User: The target is a thiol:disulfide interchange protein, from a family that helps other proteins form the proper disulfide bonds.

Target sequence: MSVLRRLTWLAFPLLSMAFNVQANTAPAQLNKAELEQRFSKLGLQVEEIKPSDINGLLEVQTSGGVLFSSPDGEHFIAGTLYALDGNGGYVDVLAKRQAPLNAKKIAALQDSMIEFKAPNEKYAITVFTDITCGYCVRLHSQIKEYNDLGITVRYLAYPRQGPQGQVADQMAAIWCSNDPKTAMHDAKVNRKTITADKDIAQCQKTIAQHYMLGHELGISGTPAIFLPNGEMVGGYLPAPQLLQRLQATQ

Starting binder, a 65-residue minibinder: DDDDEDTYGLPPPARAAYAVLRARRRGMDPDALEWAEHQISMLNVAQRFELDGLLAFADRLARRQ

Predicted structure:
Amino acid sequence: MSVLRRLTWLAFPLLSMAFNVQANTAPAQLNKAELEQRFSKLGLQVEEIKPSDINGLLEVQTSGGVLFSSPDGEHFIAGTLYALDGNGGYVDVLAKRQAPLNAKKIAALQDSMIEFKAPNEKYAITVFTDITCGYCVRLHSQIKEYNDLGITVRYLAYPRQGPQGQVADQMAAIWCSNDPKTAMHDAKVNRKTITADKDIAQCQKTIAQHYMLGHELGISGTPAIFLPNGEMVGGYLPAPQLLQRLQATQ
Amino acid sequence: DDDDEDTYGLPPPARAAYAVLRARRRGMDPDALEWAEHQISMLNVAQRFELDGLLAFADRLARRQ
Repeated sequence: MSVLRRLTWLAFPLLSMAFNVQANTAPAQLNKAELEQRFSKLGLQVEEIKPSDINGLLEVQTSGGVLFSSPDGEHFIAGTLYALDGNGGYVDVLAKRQAPLNAKKIAALQDSMIEFKAPNEKYAITVFTDITCGYCVRLHSQIKEYNDLGITVRYLAYPRQGPQGQVADQMAAIWCSNDPKTAMHDAKVNRKTITADKDIAQCQKTIAQHYMLGHELGISGTPAIFLPNGEMVGGYLPAPQLLQRLQATQ
Repeated sequence: DDDDEDTYGLPPPARAAYAVLRARRRGMDPDALEWAEHQISMLNVAQRFELDGLLAFADRLARRQ
């Protein structure tokens, strides 16, 4: 036996142990079924899985929002993924990607919105609203403040209990009023029951379309405010603060 | 006072965490509670996991003072 073979043999026991460890490192592979099973135990239905902007981390789109997961589903992150912008700032990756898609989908329903137009319009926002929501009523009671700052407010319906039911029917009656703006004010501020002036069946369809869009856009509550660029503000925002957000995005 | 800081620019989970902490500092004042409940109601399930983590971390810091 050569001296070289003896030295190689002494090194090989350590390499043999490393070789056995090597088999344990092979598969951080996507296991779609395992991810679906693990997240379902959290009450989340997996809708789509794709690579995230961070190598080795998956974007898991679920019925309850987006989580980031290891490929084997053993670990997840609940958080906001930011990209550095190269100028000392940062952007929310998911919100930036989603905003132009939101804007396009919202624009497709513009003809069925109830509009409170600013006299000197500078901006227009879209608000998914429920006539029974306290902060939706507060926003509406302040509509003049938004309008005075040049902010037009356009409503889409989002009855939080669903596309059918008592609130959905009251909102359908508002949309089927000869004067929907007055009906909206009366329902929210004066808490009046609204009687439709037209065949309500078409407006019930309209309310369901608005609700289904809001659900598709990932709305969890109301009021949900969307900026012209399609960015969702994430709830009630007073007129001065909303103006600051609008100015920052333009 | 930190309770008067403008939080409207924060991401939704962070804004909700701030609203909860503000409500706690004000002795669960009804207006502060209503605002916190509103901010929480705007969160989806994934964002609620993030909120829970932020509040748990804040609670550990408060105990250490």

What is the site like?

Expert: It includes the target's glycine-rich loops around Gly64, Gly221 and Gly235, hydrophobic Leu44, Leu67 and Phe76, and Tyr135, Arg138 and Tyr236. Every structure and outcome here is computed, not measured. Edits are to the binder, and each trial is compared with the incumbent, the best design so far.

User: Is Y8H/F49L a gain, a loss or neutral for binding?

Expert: Neutral, as predicted, so the start stays. In helix 1, Tyr8 lies against target Leu237, Pro238 and Gln241; histidine keeps Leu237 and adds a backbone hydrogen bond with target Arg245. In helix 4, the smaller Leu49 loses target Leu67 but retains Phe76 and Ala78.

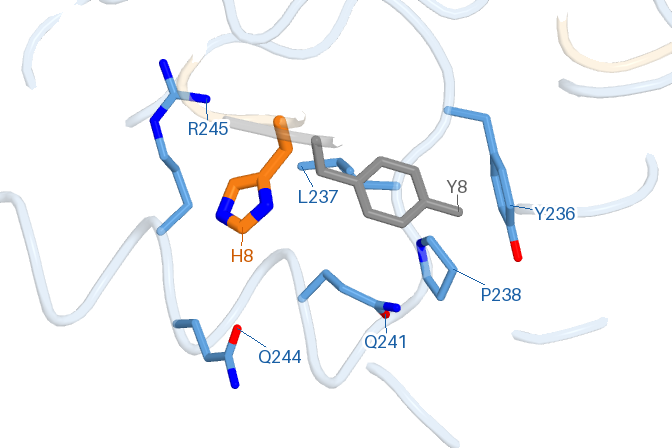
Y8H near target Leu237 and Arg245, with the old side chain gray, the new orange and target residues blue. Each close-up shows one of several predicted models, with close polar atoms joined by dashes; the text counts only contacts that most of the models share.

User: Does N44L/A46H help or harm?

Expert: It harms predicted binding greatly, leaving no reliable pose. The binder's loop residue Asn44 hydrogen-bonds through backbone to target Ser220, and Ala46 sits against target Gly65 and Leu67. Histidine may be too bulky there, though either edit could be responsible.

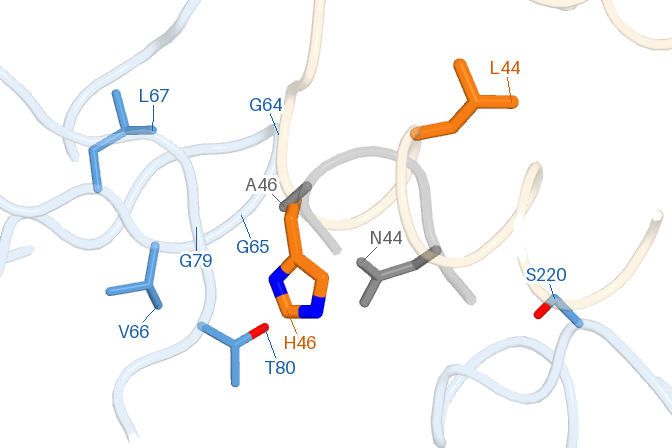
A46H and N44L near target Gly64, Leu67 and Ser220.

User: Is M42F/V45I/E50M a downgrade?

Expert: Yes, a large predicted downgrade, with placement uncertain. Met42, in helix 3, lies across target Gly221, Thr222, Ala224, Gly234 and Gly235, where a rigid ring may fit poorly. The other edits alter side chains facing target Leu44 and Ala78, so blame remains open.

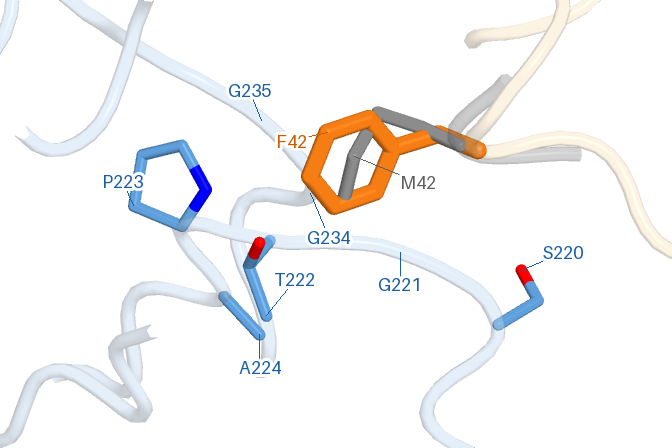
M42F near target Gly221, Thr222 and Gly235.

User: How would you label W35E/L43A?

Expert: A predicted loss. Trp35, in helix 3, rests against target Tyr135 and Tyr236. Glutamate offers only a hydrogen bond to Tyr135, probably poor compensation for the aromatic surface. Binder position 43 grazes target Ser220 either way.

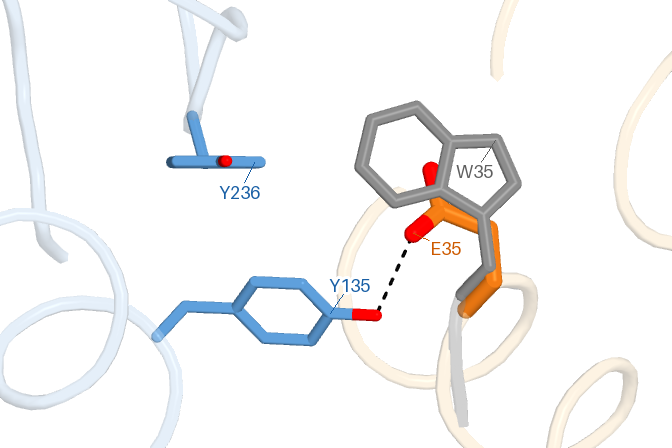
W35E beside target Tyr135 and Tyr236.

User: Does R15L/L43F help or harm?

Expert: It harms badly in the model, and no dependable pose emerges. Leucine cannot make the hydrogen bond from Arg15, in helix 2, to target Val233's backbone, while Phe43 may crowd the binder's loop.

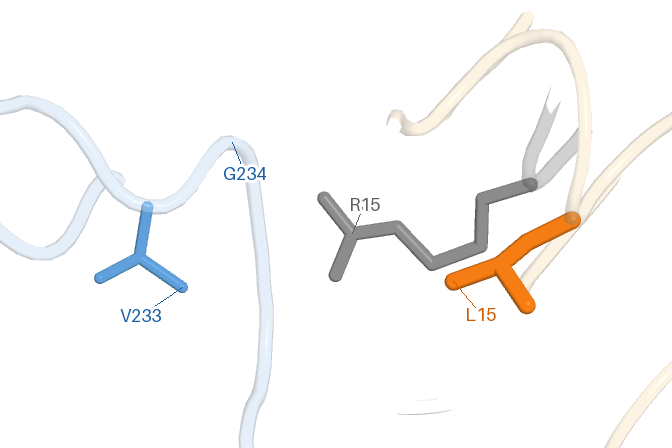
R15L near target Val233 and Gly234, overlaid on the earlier pose.

User: Is Y8W/H38M a step down?

Expert: Yes, a predicted step down, with the pose in doubt. His38, in helix 3, touches target Tyr135, Gly235 and Tyr236 and hydrogen-bonds to Tyr236's backbone. Methionine lacks its ring and polar nitrogens; Trp8 also adds bulk near target Leu237.

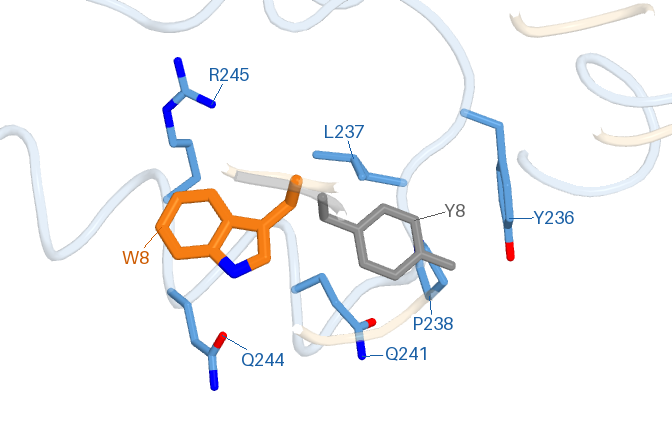
Y8W near target Leu237, Pro238 and Gln241.

User: Gain, loss or neutral for V45Q/A46V?

Expert: A predicted gain, and the new incumbent. Both helix 4 positions keep their backbone hydrogen bonds with target Gly64. Gln45 adds one to target Leu42's backbone, and Val46 extends to target Leu44, Val66 and Ala78. Together these seem to outweigh contacts shed by the binder's Phe49 and Glu50.

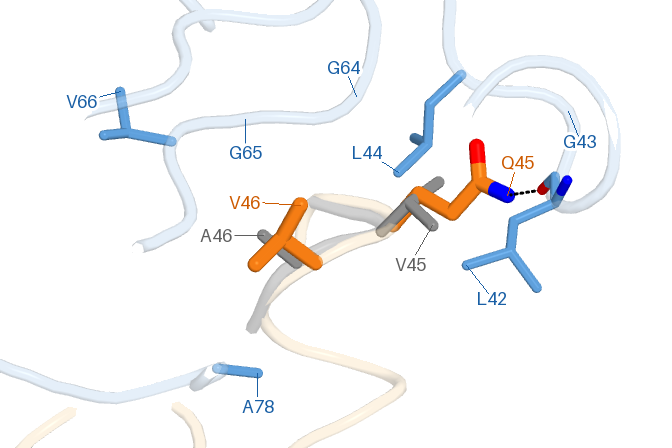
A46V and V45Q near target Leu42, Leu44, Gly64 and Val66.

User: Does E34N/E50D help or harm?

Expert: It harms predicted binding severely, with no trustworthy placement. The binder's Glu34 lies against target Tyr135, and Glu50 against target Ala78. Both replacements are shorter, and neutral asparagine cannot form the salt bridge to target Arg138 seen at the start.

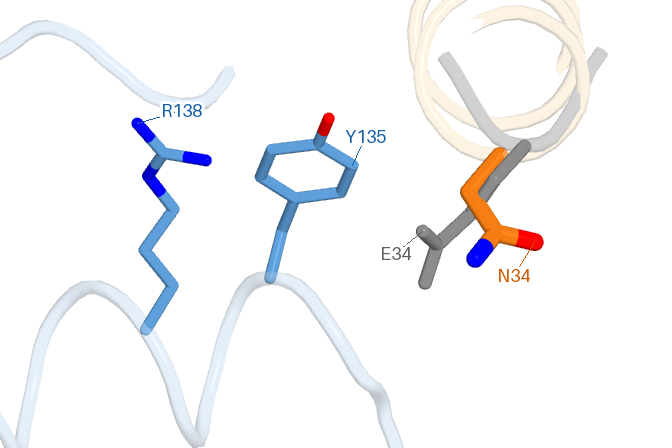
E34N beside target Tyr135 and Arg138.

User: Is M42R/L43P a downgrade?

Expert: Yes, a steep one in the model, without a settled pose. Arginine brings charge into Met42's snug spot. Proline constrains the loop and may disrupt the backbone hydrogen bond Leu43 now makes with target Ser220.

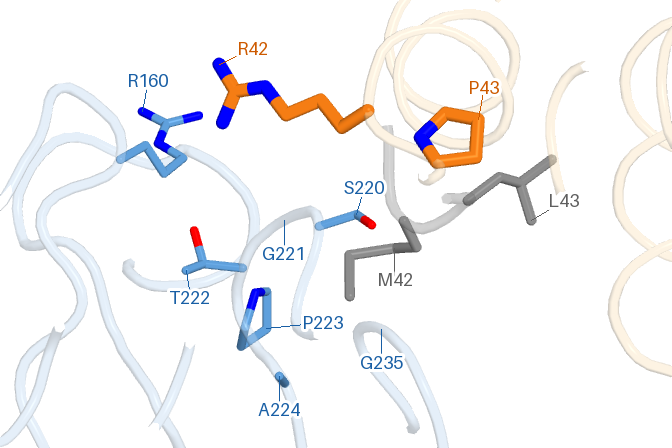
M42R and L43P near target Ser220 and Gly221, overlaid on the earlier pose.

User: Which label fits H38W/E50Q?

Expert: A large predicted loss, with docking unresolved. Tryptophan may be too big for His38's place among target Tyr135, Gly235 and Tyr236, though Gln50 also removes a charge near target Ala78.

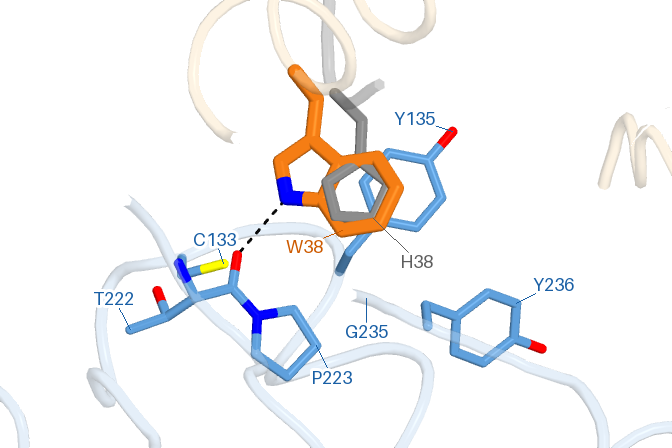
H38W near target Tyr135, Gly235 and Tyr236.

User: Does W35Y/M42T help or harm?

Expert: It harms predicted binding heavily. Tyr35 keeps target Tyr135 but loses Tyr236, and short Thr42 only skims the loops methionine covered. The binder's His38 and Asn44 also lose contacts, and additions at Tyr8 and Arg15 apparently cannot compensate.

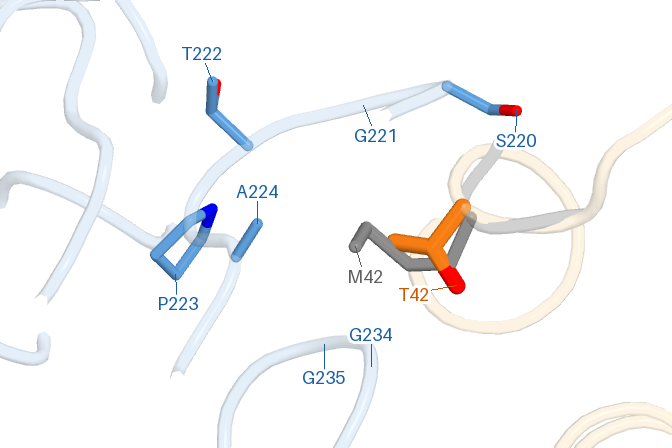
M42T near target Ser220, Gly221 and Gly235.

User: Should L43R/Q45M count as a downgrade?

Expert: Yes, a major predicted downgrade, with no credible pose. Methionine cannot repeat Gln45's side-chain hydrogen bond to target Leu42, and Arg43 puts charge near target Ser220. Either could matter.

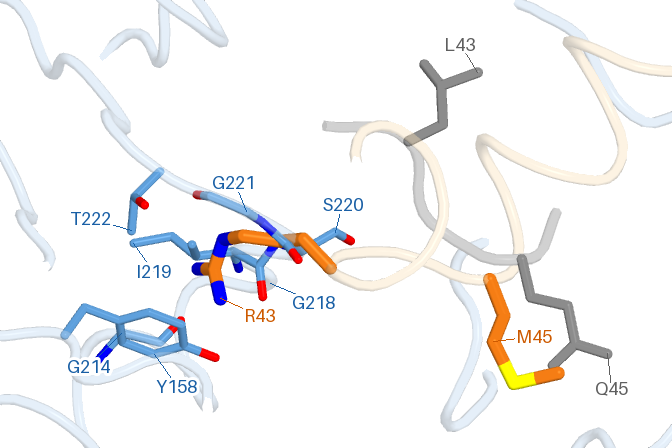
Q45M and L43R with target Ile219, Ser220 and Gly221, overlaid on the earlier pose.

User: Gain, loss or neutral for L10G/F49L/F57Y?

Expert: A predicted gain, so all these edits carry forward. Leu49 keeps target Phe76 but gives up target Leu42. Binder positions 10, in a loop, and 57, in helix 4, make no lasting target contact. The contacts don't explain the improvement.

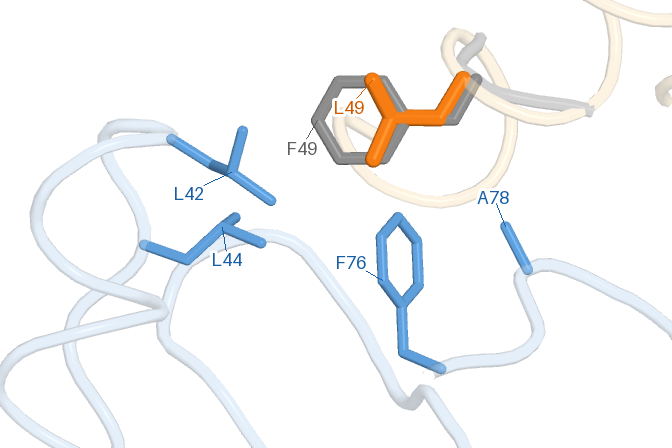
F49L near target Leu42 and Phe76.

User: Does E34R/H38V/S41T help or harm?

Expert: It harms greatly in the model, leaving the pose uncertain. Arg34 replaces a salt bridge to target Arg138 with likely repulsion, and valine cannot supply His38's hydrogen bond. The binder's Ser41 only brushes target Ser220 and Gly221.

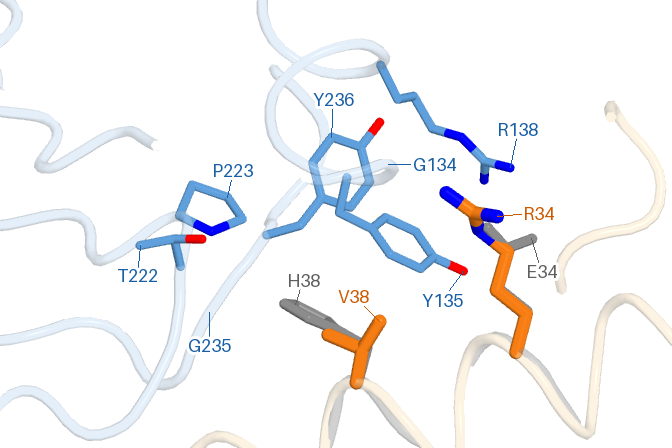
H38V and E34R near target Tyr135, Arg138 and Tyr236, overlaid on the earlier pose.

User: Is Y18R/M28G a downgrade?

Expert: No, a predicted upgrade, and it becomes the incumbent. Neither position, in helix 2 and a loop respectively, holds a target contact before or after. The binder's Tyr8 picks up target Pro238, so the effect may be indirect.

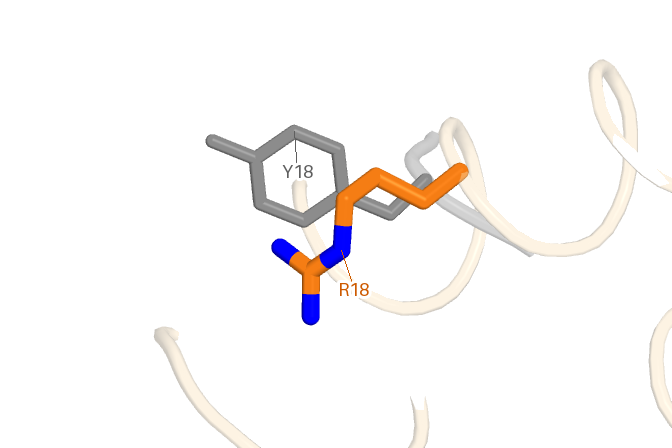
Y18R, with no target residue close enough to draw.

User: How would you label G10L/M42Q?

Expert: A predicted loss. Gln42 hydrogen-bonds to the backbones of target Thr222 and Gly235 but loses Ala224 and Gly234, suggesting that polar bonds don't replace methionine's fit. However, Leu10, still away from the target, also reverses an accepted edit, and Tyr8 loses target Pro238.

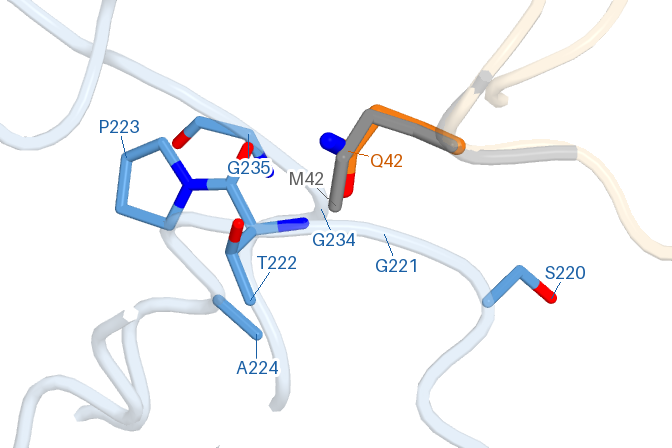
M42Q near target Thr222 and Gly235.

User: Does Y8H/H38S help or harm?

Expert: It harms predicted binding sharply. His8 retains only target Leu237, and Ser38 only target Tyr135, losing the hydrogen bond to Tyr236. Gln45's bond to target Leu42 also goes. Y8H appeared in an earlier neutral trial, which casts suspicion on H38S without isolating it.

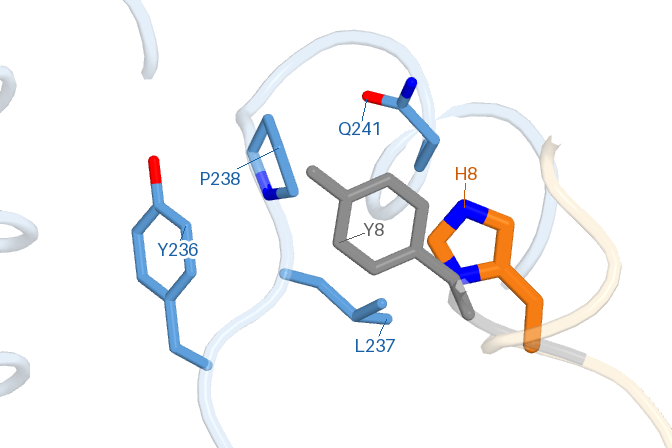
Y8H near target Leu237, Pro238 and Gln241.

User: Is R15A/W35A/M42A a downgrade?

Expert: Yes, a large predicted downgrade, with no firm placement. Arg15 by now only grazes target Gly234, so stripping Trp35 from the target's tyrosines and Met42 from its glycine loops is the likelier cause.

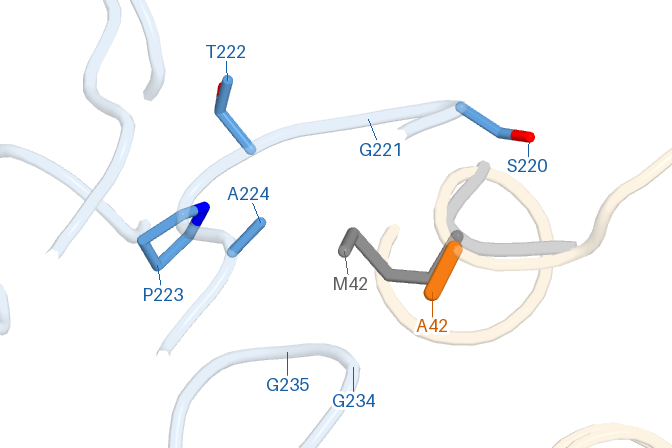
M42A near target Gly221, Thr222 and Gly235, overlaid on the earlier pose.

User: Which design is best overall?

Expert: The one carrying L10G/Y18R/M28G/V45Q/A46V/F49L/F57Y. Its predicted binding is far better than the start's, and its modelled interface is confident.

Final sequence: DDDDEDTYGGPPPARAARAVLRARRRGGDPDALEWAEHQISMLNQVQRLELDGLLAYADRLARRQ

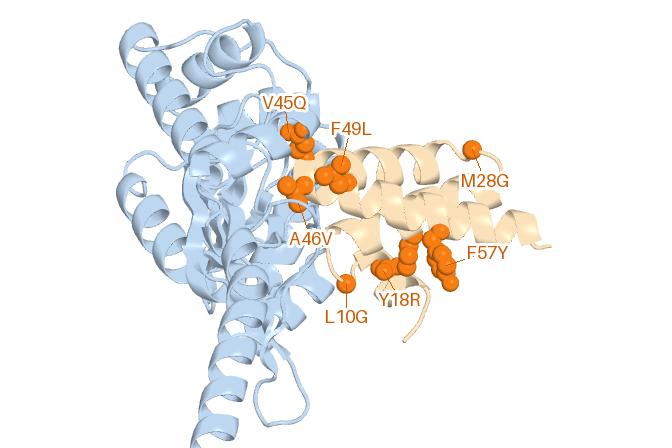
The final complex, target pale blue and binder pale orange, with side chains that differ from the start as orange spheres.

User: What does this target want from a binder?

Expert: The predictions favor keeping helix 3's face: acidic Glu34 for target Arg138, broad aromatic Trp35 for target Tyr135 and Tyr236, His38 for hydrogen bonding to Tyr236's backbone, and flexible, nonpolar Met42 across the glycine loops.

In helix 4 they favor polar Gln45 reaching target Leu42's backbone and compact, hydrophobic Val46 against target Leu44, Val66 and Leu67, both bonded through backbone to target Gly64. The binder's Tyr8, Leu43, Asn44, Leu49 and Glu50 complete the interface, with some apparent latitude at 8 and 49.

They argue against shrinking binder position 35, replacing His38 or Met42, removing the negative charge at 34, and adding bulk, charge or proline at 43. Every trial combines edits, so these single-position preferences remain inferences.